Side-chain changes in a minibinder for MalR

The starting design is a helical minibinder of 91 residues that lays its first two helices against the putative regulatory protein MalR from Fusobacterium mortiferum.

Target sequence: MIDLERKNKYKCSIEYTLSFMGGKWKPIILWHLGTEGIHRYGELKRKLDGITHKMLAQQLKELADDNLIIRKEYPQVPPKVEYSITEKGMGLMEILNLMHKWGQEN

Starting design: DPAIDEIIRWMARIIRSILRQLLRWRRRLAAAGGGEAADSASQRVAGQRRQVRVALRFIKRRLSPENYARFQRELLRDEAVRAVARAFLRE

Predicted starting complex, target first:
Amino acid sequence: MIDLERKNKYKCSIEYTLSFMGGKWKPIILWHLGTEGIHRYGELKRKLDGITHKMLAQQLKELADDNLIIRKEYPQVPPKVEYSITEKGMGLMEILNLMHKWGQEN
Amino acid sequence: DPAIDEIIRWMARIIRSILRQLLRWRRRLAAAGGGEAADSASQRVAGQRRQVRVALRFIKRRLSPENYARFQRELLRDEAVRAVARAFLRE
């Protein structure tokens, strides 16, 4: 289901797409989750060199709010939090693969 | 068509990558002596299985039935994941 109110905020469809997955970190997060599957928070933090705890938490919240990833908390001691890509998020993987391919060739 | 061939190969690589993670965690589960290490590995195995299904549902919706059959054949060429891949494709 398309959110027409959000879509109508943007004259350019590229800009609309970037509202979901733009910036330095969101494409990289989606790439790891889409190609390697489920990750704990710490696993993502270690893979994203230079990201602060505050920034990673915010990026993950935004991705989850947009239904691109799922956050799952396990009631354990200590609690474990895992992240995984949704089917909607998988829809962005074709774009990310082309970005990856361009990066490999240039 | 070279473009669709590349998409099929890329999708097969994605599934193989997730399946390798699944198999790695299954080995960790088998090697665990019980307790919290086994519970943690079991949770990860279940999670990775769900991620294979998510990716396969996306691929099945993205490809025509003819190209999905080609994707299946491409995925099954990798002997290391063939048995576990076959099990998911039968679901």

On binder helix 1, Trp10 rests against target Met93, Glu94 and Asn97, while Ile14, Ser17 and Gln21 follow target Thr35 and Glu36. On binder helix 2, Gln48 and Gln51 hydrogen-bond to the target backbone, Phe58 covers target Met90 and Gly91, and Arg44, Arg57 and Arg62 form salt bridges with target glutamates. All structures and binding outcomes here come from computation, not experiment.

Each round changes binder residues in the best design so far, and only improvements are carried forward.

Round 1 changes Ile18 to Lys and Gln21 to Ile, and predicted binding is about the same. Ile18 only grazes the target, whereas lysine hydrogen-bonds to the backbone of target Leu33 and Gly34. Position 21 stays against target Glu36. Salt bridges to target Lys101 and Glu82 disappear, perhaps offsetting the gain.

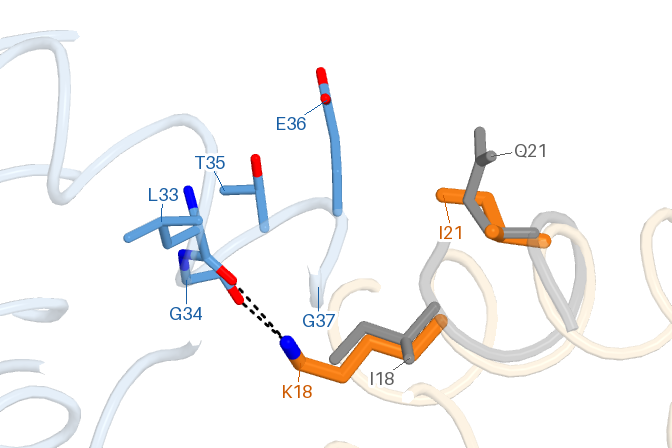
Ile18 to Lys and Gln21 to Ile, with old side chains gray, new ones orange and target Leu33 to Gly37 blue. Throughout, dashed lines are the polar contacts of just the one model drawn; the description keeps to bonds found in a majority of the models.

Round 2 changes Gln21 to Tyr and Gln43 to Ser, with little effect on predicted binding. Tyrosine keeps the contact with target Glu36. The shorter serine trades packing against target Tyr74 for a hydrogen bond to target Lys80, apparently an even exchange.

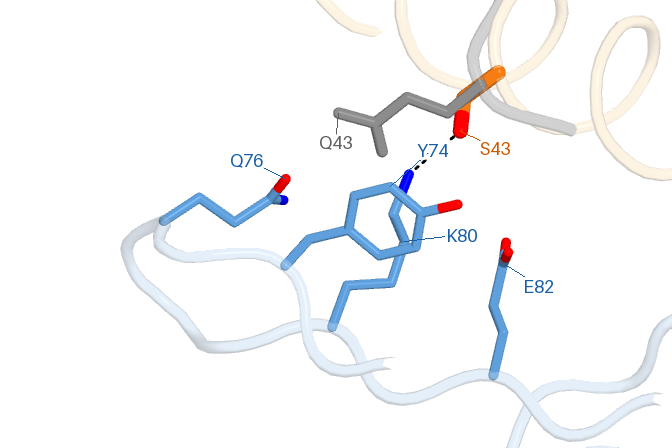
Gln43 to Ser, with target Tyr74, Gln76, Lys80 and Glu82.

Round 3 combines Gln43 to Ser, Arg44 to Tyr and Phe58 to Lys, and is predicted to diminish binding greatly. The binder can no longer be placed reliably, so its new contacts are unknown. The changes remove the charge that pairs with target Glu43 and Glu82 and the ring covering target Met90, and either site could contribute.

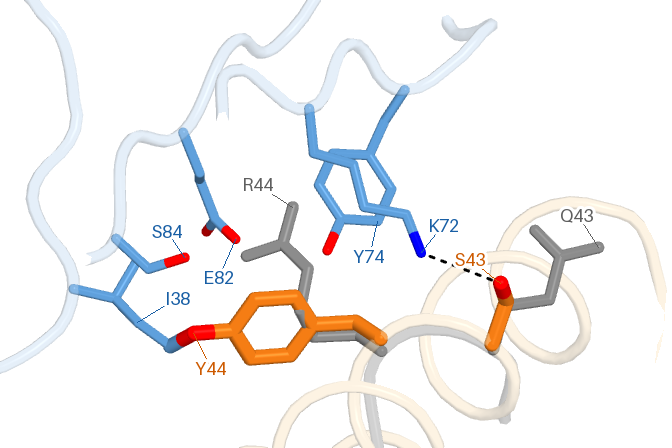
Arg44 to Tyr and Gln43 to Ser, with the old binder overlaid on the new pose and target Ile38, Tyr74 and Glu82 shown.

Round 4 changes Ile18 to Tyr, Arg44 to Tyr and Val54 to Asn, and predicted binding is weaker. Binder Tyr18 spreads over target Gly34 to Gly37. However, binder Tyr44 offers packing and hydrogen bonds in place of salt bridges, and Asn54 loses valine's contact with target Thr86. These losses may outweigh the added packing.

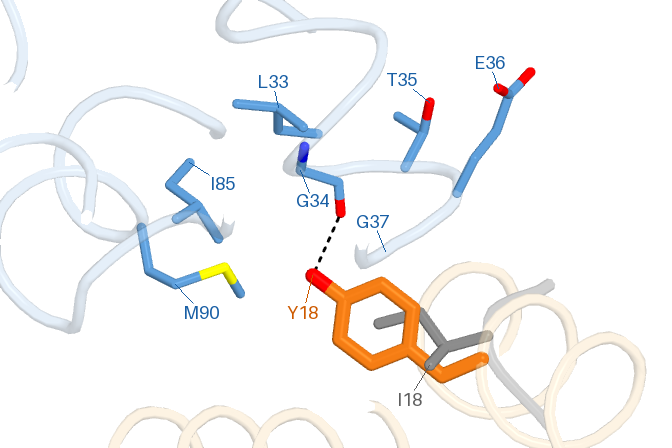
Ile18 to Tyr, with target Leu33 to Gly37, Ile85 and Met90.

In round 5, Arg44 to Asn, Gln48 to Leu and Arg50 to Val make predicted binding far weaker. Asparagine hydrogen-bonds to target Lys80 but cannot form salt bridges. Leucine lacks the amide that bonds to the backbone of target Glu36 and Ile38, and valine makes no lasting contact. Stripping this polar network is the likely cause, though no change can be singled out.

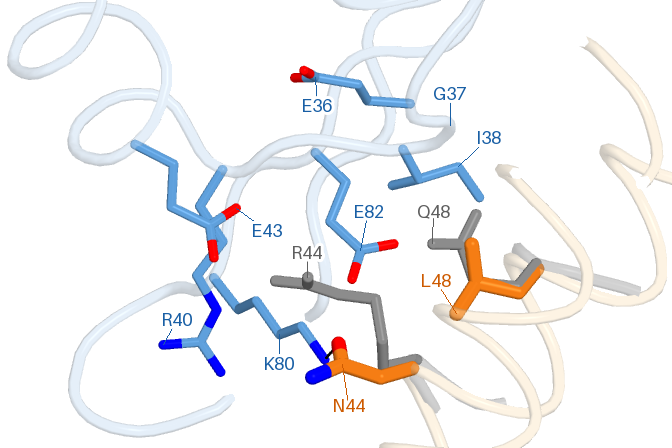
Arg44 to Asn and Gln48 to Leu, with target Glu36, Ile38, Glu43, Lys80 and Glu82.

Round 6 pairs Arg44 to Tyr with Phe58 to Lys, and predicted binding is again far weaker. No dependable placement emerges, even without the serine of round 3. Because the round 4 design still docks with Tyr44, suspicion falls on binder Lys58, which would bring a charge to the nonpolar patch at target Met90. It is never tested alone.

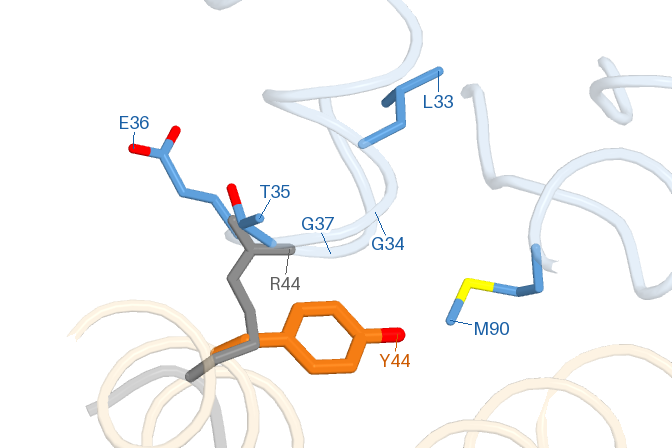
Arg44 to Tyr, with the old binder overlaid on the new pose and target Leu33 to Gly37 and Met90 shown.

Round 7 changes Ile18 to Tyr and Gln43 to Glu, leaving predicted binding essentially unchanged. Tyrosine again covers target Gly34 to Gly37, while the glutamate keeps target Tyr74 and adds a hydrogen bond to target Gln76. Binder Arg44 loses its bridge to target Glu82. The result suggests that round 4 suffers from position 44 or 54 rather than 18.

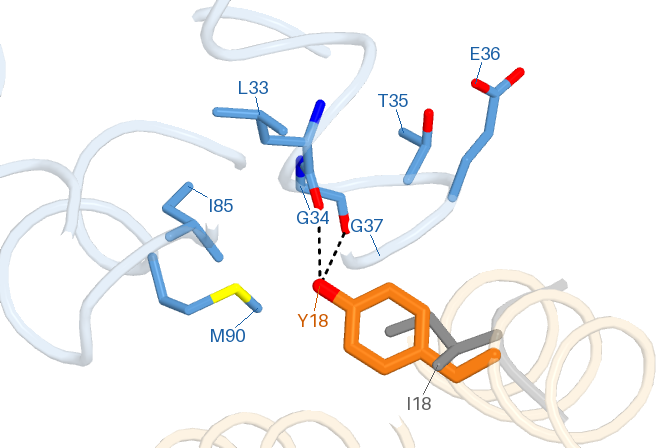
Ile18 to Tyr, beside target Leu33 to Gly37.

Round 8 changes Gln21 to Asn, Gln43 to Glu and Phe58 to Tyr, and predicted binding holds level. Asparagine bonds to the backbone of target Glu36, and the glutamate leaves target Tyr74 to pair with target Lys80. Tyrosine preserves the ring's packing and hydrogen-bonds to target Glu94. Lost bridges to target Lys101 and Glu82 may cancel these additions.

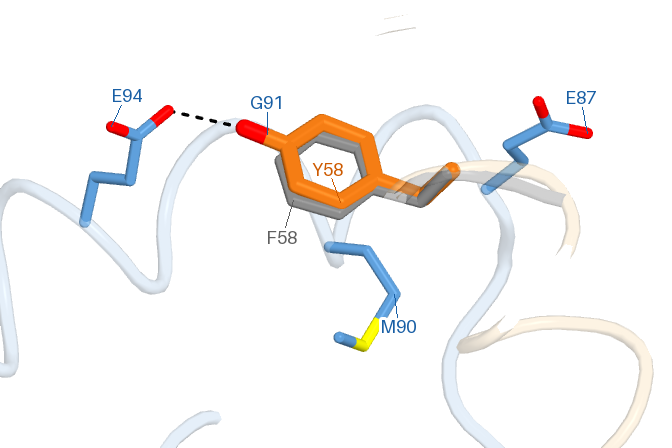
Phe58 to Tyr, with target Glu87, Met90, Gly91 and Glu94.

Round 9 changes only Ile18 to Gln, and predicted binding barely moves. Glutamine bonds to the backbone of target Gly34 and lies against target Glu36 and Gly37, while contacts elsewhere slip. As with lysine and tyrosine, closer contact at this position brings no evident net benefit.

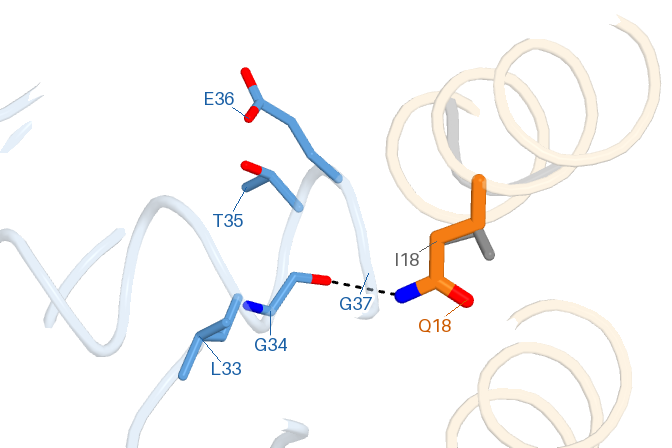
Ile18 to Gln, with target Leu33 to Gly37.

Round 10 changes Phe58 to Ala, Arg61 to Lys and Phe88 to Ala, with no clear shift in predicted binding. Binder Ala58 loses target Gly91 but still touches target Met90, now joined by binder Ala55. The lysine turns a glancing contact with target Glu87 into a salt bridge, and position 88 stays out of the interface. The ring at position 58 looks dispensable, unless the lysine compensates.

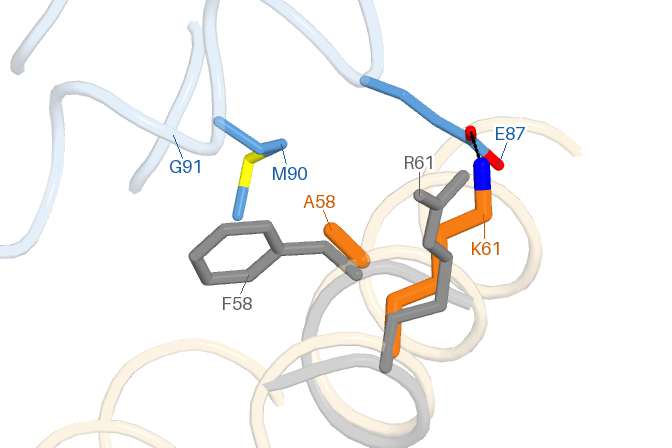
Phe58 to Ala and Arg61 to Lys, with target Glu87, Met90 and Gly91.

Round 11 changes Ile7 to Leu and Gln21 to Ile, and is predicted to boost binding. Leucine, which branches farther from the backbone, settles against target Glu94, where isoleucine only brushes it. Position 21 remains on target Glu36. Since Ile21 also appears in the neutral round 1, Leu7 is the likelier contributor, although neither is isolated. Both are carried forward.

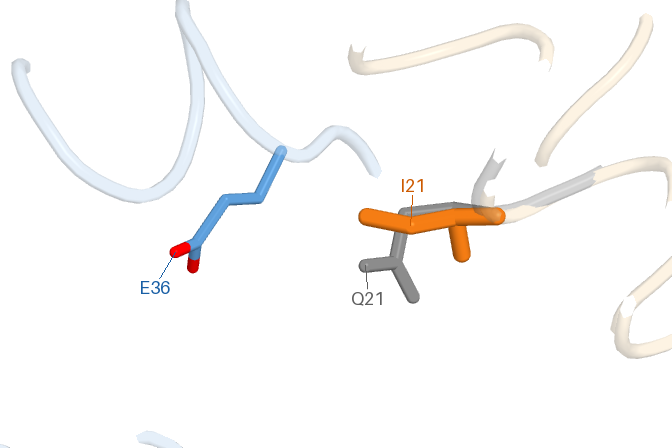
Gln21 to Ile, with target Glu36.

Round 12 tests Phe58 to Ala alone, and predicted binding roughly matches the best design so far. Alanine again keeps target Met90 and gives up target Gly91, so the ring appears unnecessary even without binder Lys61.

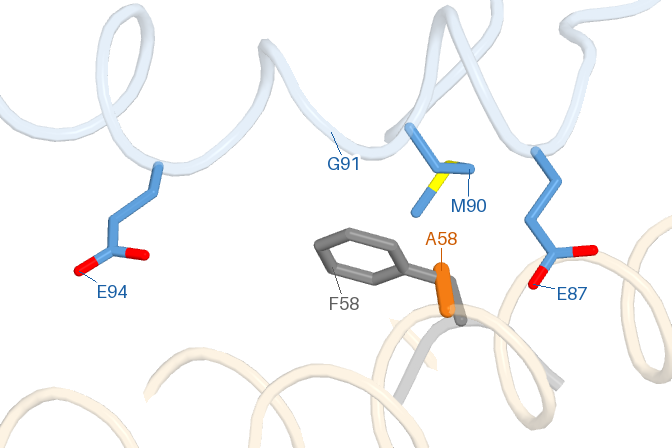
Phe58 to Ala, with target Glu87, Met90, Gly91 and Glu94.

Round 13 changes Leu7 to His and is predicted to diminish binding. Both side chains lie against target Glu94, so that contact alone does not explain the result. Binder Arg62 stops packing there, and the flat, more polar histidine may fit less well.

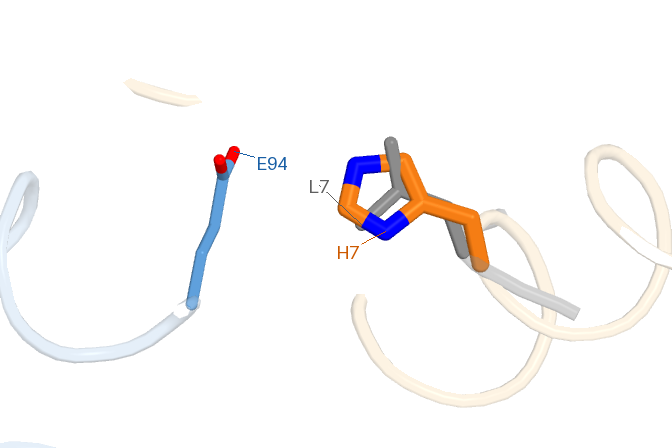
Leu7 to His, with target Glu94.

Round 14 changes Trp10 to Phe, and predicted binding is stronger. The smaller ring gives up target Glu94 and a hydrogen bond to target Asn97, but still packs against target Met93 and Asn97 and now meets target Trp31. Binder Glu6 takes up hydrogen bonding to target Asn97, and binder Ile14 reaches target Met90. A snugger hydrophobic fit probably explains the gain, and Phe10 is kept.

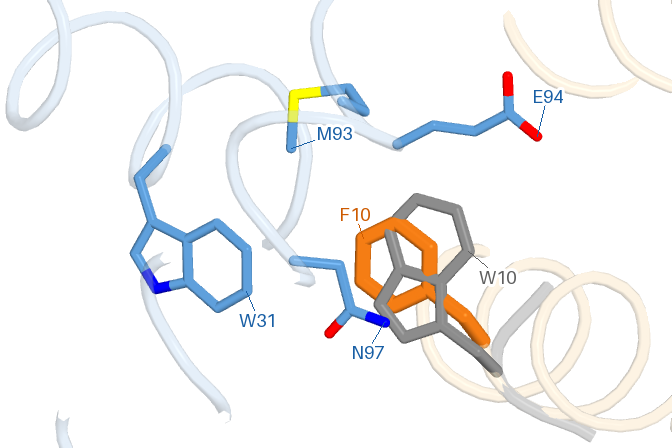
Trp10 to Phe, with target Trp31, Met93, Glu94 and Asn97.

In round 15, Asp39 to Glu and Phe58 to Ala leave predicted binding much as it is. Neither acid at position 39 holds a contact with the target, and alanine once more stays against target Met90.

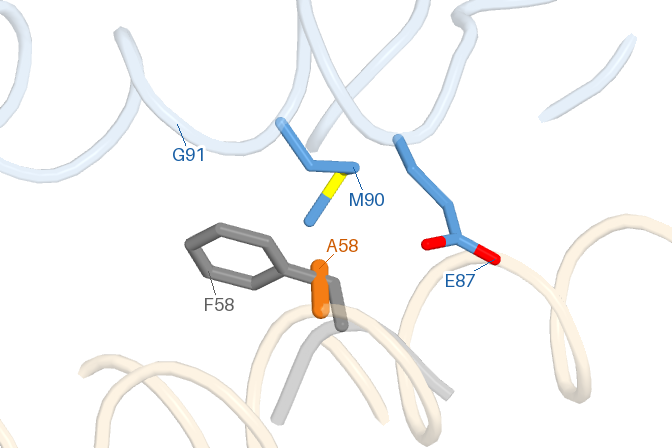
Phe58 to Ala, with target Glu87, Met90 and Gly91.

Round 16 changes Ser17 to Arg, with no appreciable effect on predicted binding. A salt bridge to target Glu36 replaces a hydrogen bond to the backbone of target Thr35. Binder Ile14 and Ala55 lose touch with target Met90, which may offset the new charge pair.

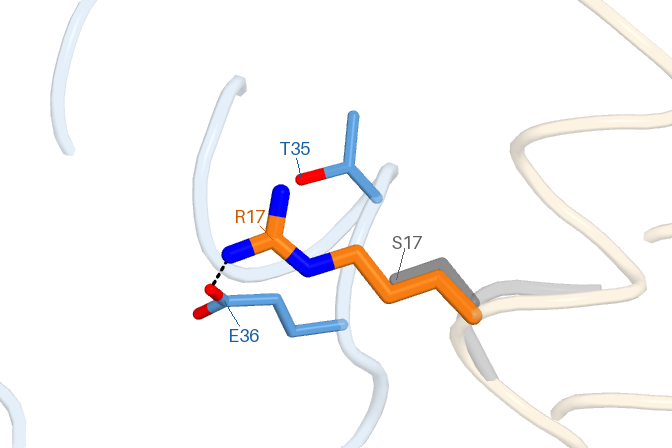
Ser17 to Arg, with target Thr35 and Glu36.

Round 17 changes Met11 to Tyr, Asp39 to Glu and Ser40 to Asp, and is predicted to boost binding slightly. Where serine hydrogen-bonds to target Arg40, aspartate forms salt bridges with target Arg40 and Lys80. Binder Glu39 now bonds to target Gln76, and Tyr11 just grazes target Glu94. Matching the target's positive charges is a plausible reason, but the changes are tested together, and all are kept.

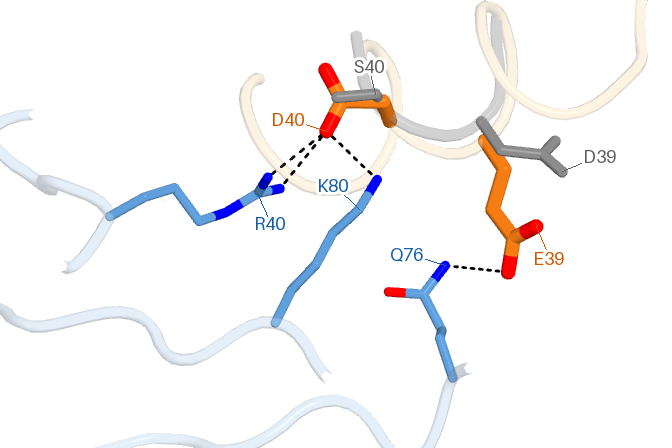
Ser40 to Asp and Asp39 to Glu, with target Arg40, Gln76 and Lys80.

The best design overall carries Leu7, Phe10, Tyr11, Ile21, Glu39 and Asp40. Its predicted binding is far stronger than that of the start, and its interface is modelled with confidence.

Final design: DPAIDELIRFYARIIRSILRILLRWRRRLAAAGGGEAAEDASQRVAGQRRQVRVALRFIKRRLSPENYARFQRELLRDEAVRAVARAFLRE

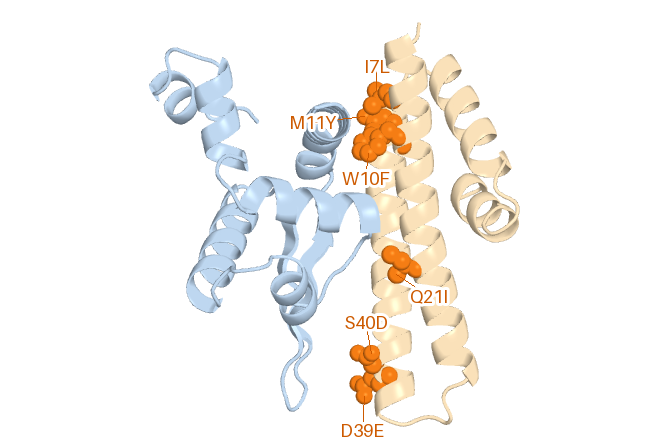
The final complex, with the target pale blue, the binder pale orange and side chains that differ from the start as orange spheres.

On binder helix 1, the predictions favor nonpolar side chains of well-matched shape: phenylalanine at position 10 against target Trp31 and Met93, and leucine rather than histidine at position 7 against target Glu94. Binder positions 17, 18 and 21 are tolerant, and extra polar contacts there bring no clear predicted gain.

On binder helix 2, they favor a polar network: Arg44 paired with target Glu43, Gln48 and Gln51 on the target backbone, and perhaps acids at positions 39 and 40 facing target Gln76, Arg40 and Lys80. This advice rests on combined changes and, for Gln51, on contacts alone. Binder position 58 accepts phenylalanine, tyrosine or alanine over target Met90. The combinations to avoid are those that put lysine there or remove binder Arg44 or Gln48, since every one tried is predicted to diminish binding.